The binder covers a patch of basic and nonpolar side chains on its target, a winged helix-turn-helix domain-containing protein from Burkholderiaceae. Every complex here is a computed model, and every binding outcome is predicted rather than measured.

Target: MHRPNDDLPTVARRLTAGKKLLDGVAAAEVAKQMGMAKTTVERYRKLLEQGGLEALRNMSVGGRHSALALADLDWLAEALRASPRDYGFDADGWSNARMRELISRQFGISYSRVYVWQLATRLGVSYRLGRNAH

Starting binder, 94 residues: MTLAELLEKYEKEIETGAVRSWSNDELLKMLQVFVLSYRKGMISADELQELFDDVVDEVKKVNPDAEEELDDLFDEAMGMDEESLEEVVKELMQ

At the start, binder helices 3 and 4 lie against target R113, V114 and W117. Each trial alters the reference, meaning the best design so far. Residues belong to the binder unless labelled as the target's.

Problem 1. D57, in helix 3, has no lasting contact with the target. Is D57L positive, negative or null for predicted affinity?

Solution. Null, most likely. The binder shifts, but the leucine only grazes target T39, probably burying too little surface to matter. The starting design remains the reference.

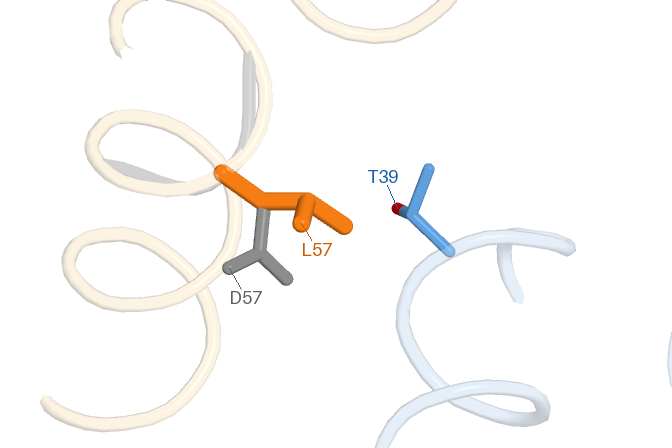
D57L near target T39, with the old binder laid onto the new pose; the old side chain is gray, the new one orange and target residues blue. The close-ups each come from a single predicted structure, whose polar contacts are dashed; the discussion ignores those that don't recur across predictions.

Problem 2. M42I alters a loop and E47F alters helix 3, and neither original residue steadily touches the target. How does the pair affect recognition?

Solution. Predicted recognition looks essentially the same. The pose moves, yet neither new hydrophobic side chain finds a steady partner. Both substitutions are dropped.

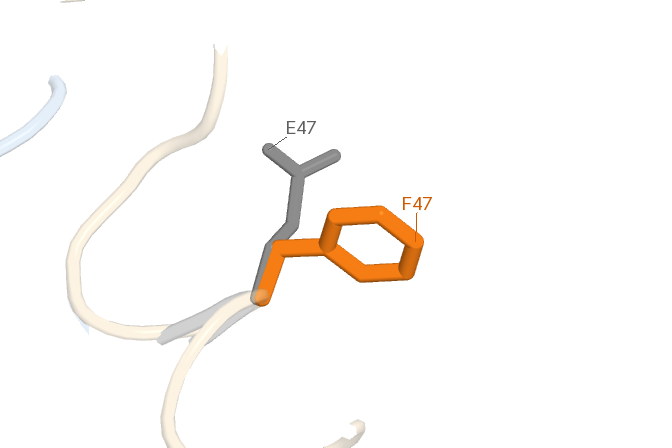
E47F, with no target residue close enough to draw.

Problem 3. Loop residue S44 has no regular partner, while Q49 in helix 3 rests on target S112 and V114 and hydrogen-bonds to the backbone of target R113 and V114. Do S44E and Q49E make a weaker binder?

Solution. No, a stronger one is predicted, and it becomes the reference. E49 keeps the glutamine's contacts and adds packing and a salt bridge with target R113. E44 pairs with target R14, hydrogen-bonds to target Y44 and lies against target M59. In the shifted pose, G41, M42 and E47 gain hydrogen bonds to target R13, A37 and T40, respectively. Matching acids to arginines plausibly helps, though this trial cannot divide the credit.

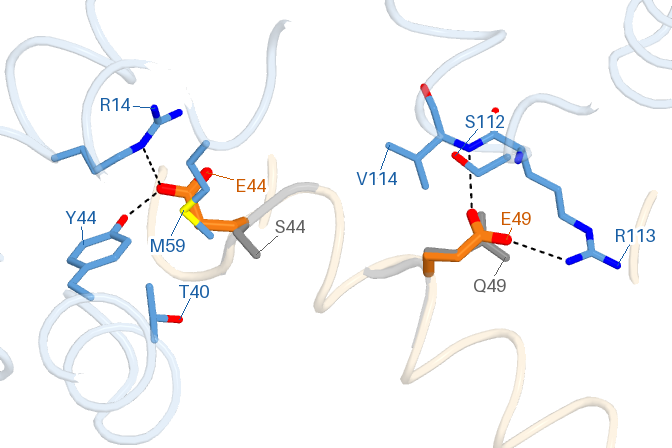
Q49E and S44E with target R14, Y44, M59, S112, R113 and V114.

Problem 4. Imagine a binder differing from the reference only by A4L, at a helix 1 position with no steady target contact. How would its affinity compare?

Solution. Predicted affinity is roughly unchanged. The leucine merely brushes target M36 and A37, apparently too lightly to help, and is not kept.

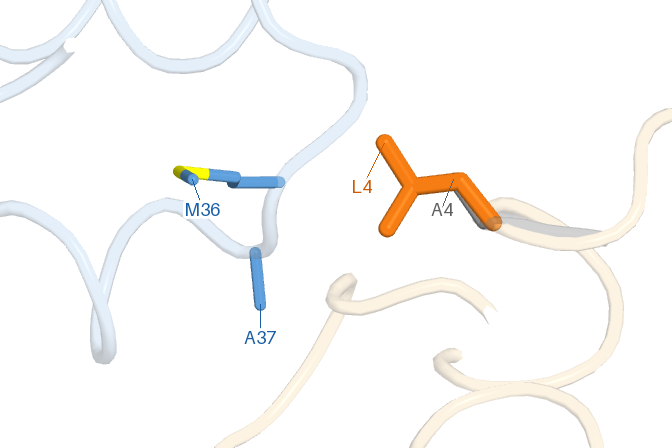
A4L beside target M36 and A37.

Problem 5. E44S restores serine in place of the loop glutamate that engages target R14, Y44 and M59. What does it do to affinity?

Solution. It leaves predicted affinity about the same, although the pose shifts and those contacts vanish, along with the hydrogen bonds gained by G41, M42 and E47. This suggests that Q49E carries the gain in trial 3, and that a well-connected residue can be dispensable. The reference retains E44.

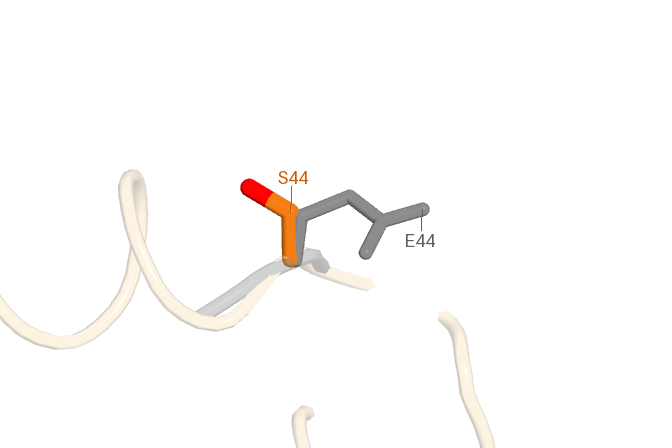
E44S, with no target residue within drawing range.

Problem 6. E44R reverses the charge facing target R14, and D75P replaces a helix 4 aspartate hydrogen-bonded to target W117 and the backbone of target N96. Is this variant affinity-enhancing, affinity-reducing or neutral?

Solution. Strongly affinity-reducing, by prediction, and it is discarded. No reliable complex emerges, so new contacts are unknown. Proline may distort the helix while removing those bonds, and arginine may repel target R14.

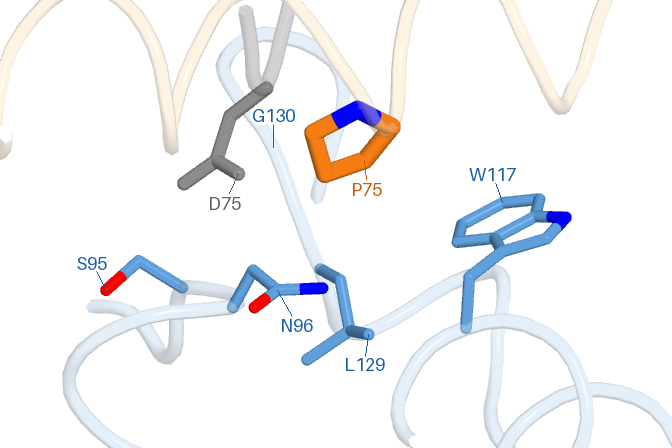
D75P with target S95, N96, W117, L129 and G130.

Problem 7. A4L, S37A, E47D and D72R alter helices 1 through 4, respectively. Of the old residues, only E47 steadily meets the target, hydrogen-bonding to its T39 and T40 and leaning on its R43. Is the set positive, negative or null for predicted affinity?

Solution. Positive, most likely, and all four carry forward. D47 keeps the bond to target T40 and forms a salt bridge with target R43, while L4 settles against target M36. A37 and R72 find no partner. E49 trades its salt bridge and hydrogen bond with target R113 for a bond to target S112. The shorter acid may suit target R43 better, but its effect is not isolated.

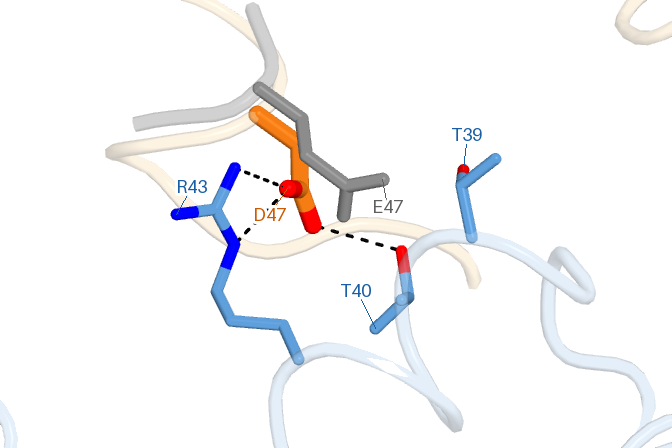
E47D with target T39, T40 and R43.

Problem 8. Y38 in helix 2 hydrogen-bonds to target Q118. In helix 3, A45 grazes target V114 and Q118, while D46 and D47 pair with target R64 and R43, respectively. How do Y38M, A45I, D46Y and D47E affect recognition?

Solution. Predicted recognition suffers badly, and the reference stands. The binder cannot be placed with confidence. Losing the tyrosine hydroxyl and an acid could contribute, as could crowding along helix 3.

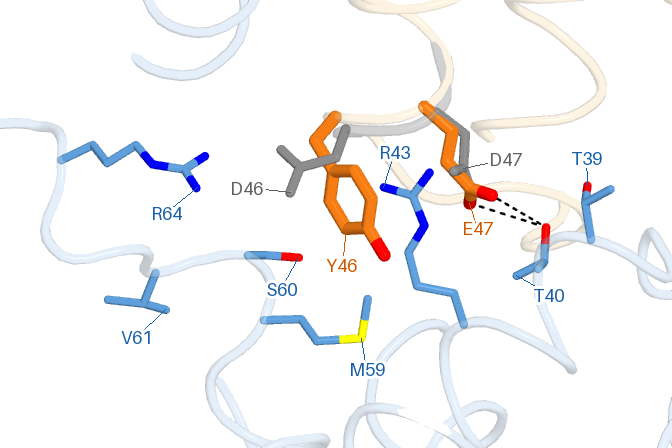
D47E and D46Y with target T39, T40, R43 and R64.

Problem 9. E11, in helix 1, lightly touches target T39. Does E11I make a weaker binder?

Solution. No, the prediction is a stronger one, and I11 is kept. It only brushes target A37, which hardly explains the gain. The benefit may be indirect: L4 now meets target G35, E8 hydrogen-bonds to the backbone of target K38, and E49 exchanges its bond to target S112 for one to the backbone of target R113.

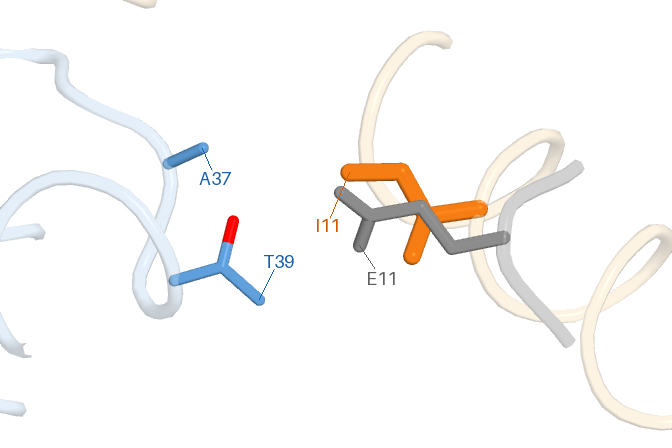
E11I near target A37 and T39.

Problem 10. Imagine the reference with E15R in helix 1, D53E in helix 3, and D65G and M80Q in loops. Only D53 has a steady contact beforehand, a salt bridge to target R113. How would affinity compare?

Solution. Predicted affinity is higher, and this becomes the reference. The contacts do not explain why. R15 just reaches target T39, E53 only skims target R113, G65 and Q80 have no partners, and D46 loses its salt bridge to target R64.

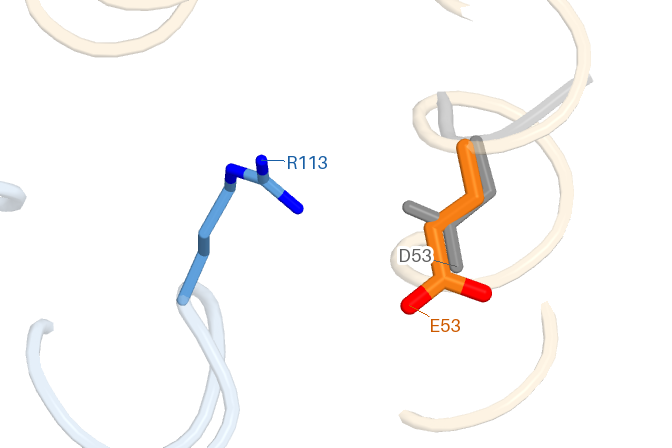
D53E beside target R113.

Problem 11. I11 grazes target A37, Y38 hydrogen-bonds to target Q118, M42 meets target G35 and A37, and E76 in helix 4 pairs with target R131. What do I11V, Y38F, M42F and E76S do to affinity?

Solution. They lower predicted affinity sharply, and none is kept. V11 and S76 lose touch with the target, and F38 lacks the hydroxyl that bonds to target Q118. F42 keeps the backbone bond to target A37 but leaves target G35. These losses together probably outweigh L4's added packing against target A37.

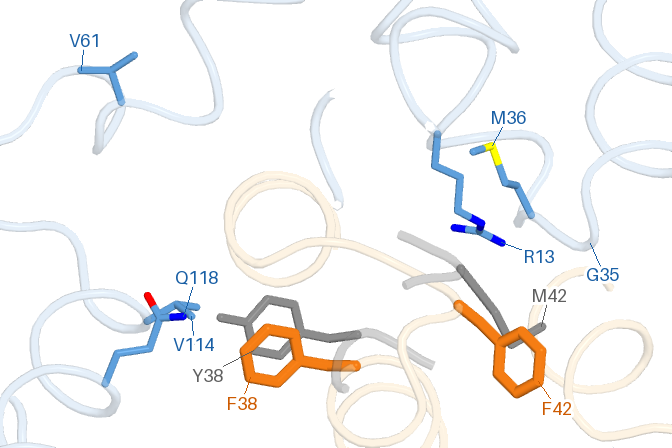
M42F and Y38F with target R13, G35, M36, V114 and Q118.

Problem 12. In helix 3, A45 now rests on target V61, while D47 bonds to target T40 and R43. Is the variant with A45H and D47E affinity-enhancing, affinity-reducing or neutral?

Solution. Strongly affinity-reducing in the model, so the reference stays. H45 lies against target V114. E47 hydrogen-bonds to target T39 and T40 but lacks the salt bridge to target R43, and E49 loses its packing and backbone bond with target R113. Either larger side chain might disturb how helix 3 sits.

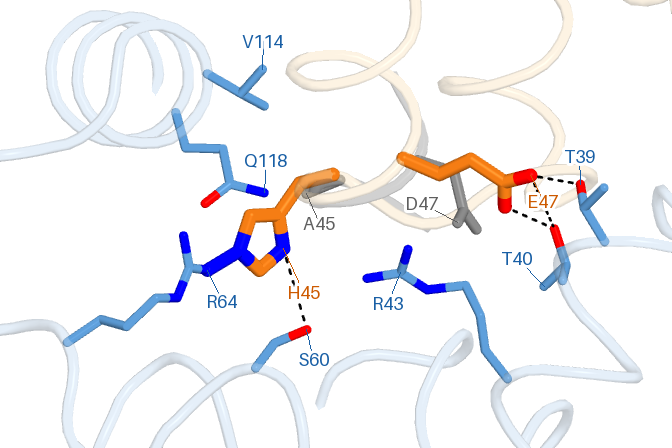
D47E and A45H with target T39, T40, R43 and V114.

Problem 13. E49 and the helix 4 residue E67 both form salt bridges with target R113, and E49 also bonds to the adjacent target backbone. Are E49Y and E67Y together positive, negative or null for predicted affinity?

Solution. Strongly negative, most likely, and both are dropped. No dependable pose is found. Bulky, neutral rings presumably cannot replace two carboxylates around the arginine.

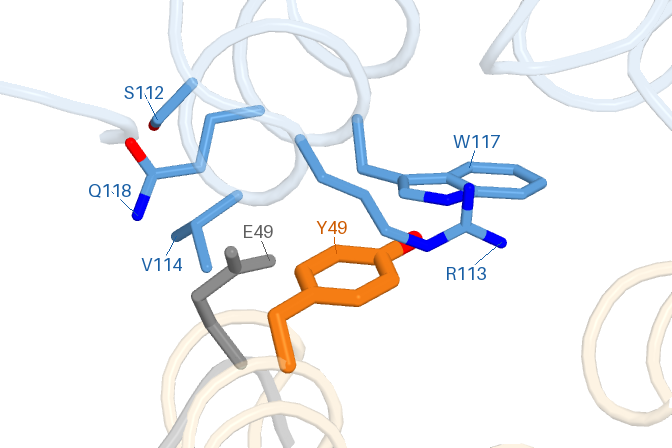
E49Y with target S112, R113, V114, W117 and Q118.

Problem 14. L4 sits against target G35 and M36, E49 and helix 4's D71 pair with target R113, and E76 pairs with target R131. How do L4F, E49R, D71A and E76D affect recognition?

Solution. Recognition is predicted to suffer greatly, leaving the reference unchanged. Without a trustworthy pose the reason is tentative, but target R113 would lose two acidic partners and face another positive charge.

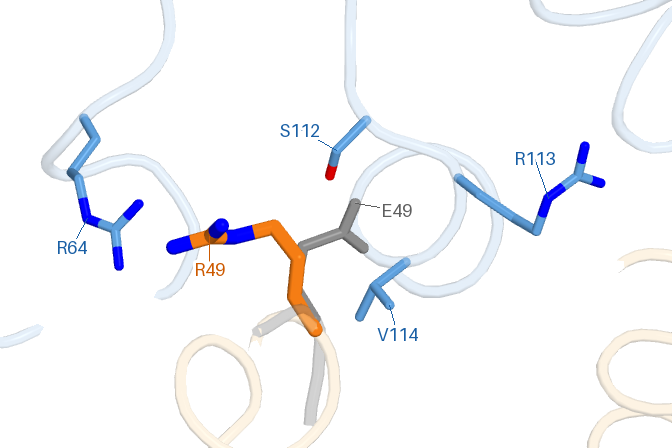
E49R with target R64, S112, R113 and V114.

Problem 15. Loop residue E44 pairs with target R14. In helix 3, D47 and E50 pair with target R43, and E49 with target R113. Do E44L, D47L, E49L and E50S make a weaker binder?

Solution. Yes, far weaker by prediction, and the set is rejected. Its placement on the target is uncertain. Removing four acids probably sacrifices charge pairing that leucine and serine cannot supply.

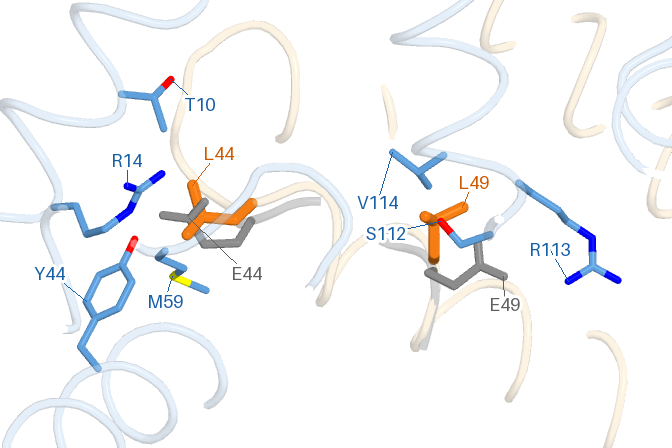
E49L and E44L, laid onto the earlier design's pose, with target R14, Y44, M59, S112, R113 and V114.

Problem 16. Imagine a binder differing from the reference only by L48F, where the helix 3 leucine rests against target V114. How would its affinity compare?

Solution. Higher affinity is expected, and F48 is kept. It still contacts target V114, now joined by Y38, while I43 meets target A37 and R15 hydrogen-bonds to target T39. The larger ring may fill this nonpolar site better and help seat the rest of the binder.

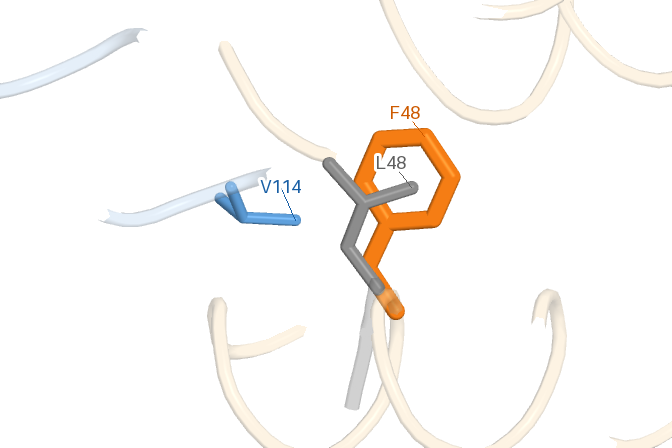
L48F beside target V114.

The design from trial 16 is the best overall. It has a confidently modelled interface and is predicted to bind far better than the start. It carries A4L, E11I, E15R, S37A, S44E, E47D, L48F, Q49E, D53E, D65G, D72R and M80Q.

Final binder: MTLLELLEKYIKEIRTGAVRSWSNDELLKMLQVFVLAYRKGMIEADDFEELFEDVVDEVKKVNPGAEEELDRLFDEAMGQDEESLEEVVKELMQ

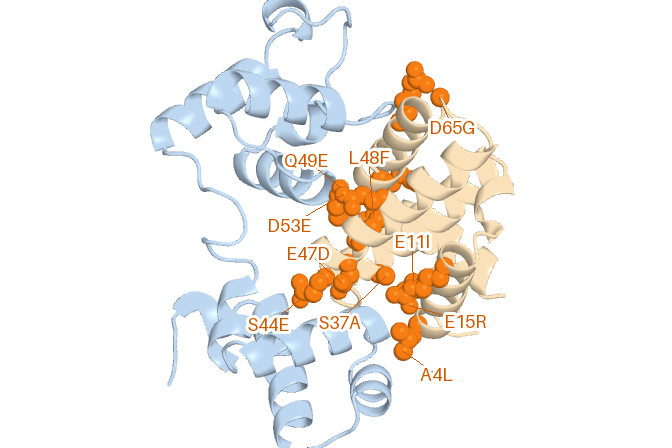
The whole final complex, with the target pale blue, the binder pale orange and side chains that differ from the start as orange spheres.

What does this target want from a binder? The predictions favor acids facing its arginines: E49, E67 and D71 around target R113, and D46, D47 and E50 around target R43. Glutamate at 49 has the clearest support, whereas E44 appears dispensable where tested alone. They also favor nonpolar cover for target V114 and W117, supplied by F48, F74 and M78, flanked by hydrogen bonds from Y38 to target Q118 and from D75 to target N96 and W117. Single substitutions support phenylalanine at 48 and isoleucine at 11.

The predictions disfavor variants that strip or reverse the charges facing target R113, enlarge A45 while lengthening D47, remove the Y38 hydroxyl, or put proline at 75. Each of these warnings comes from combined substitutions, so the blame for any one remains an inference.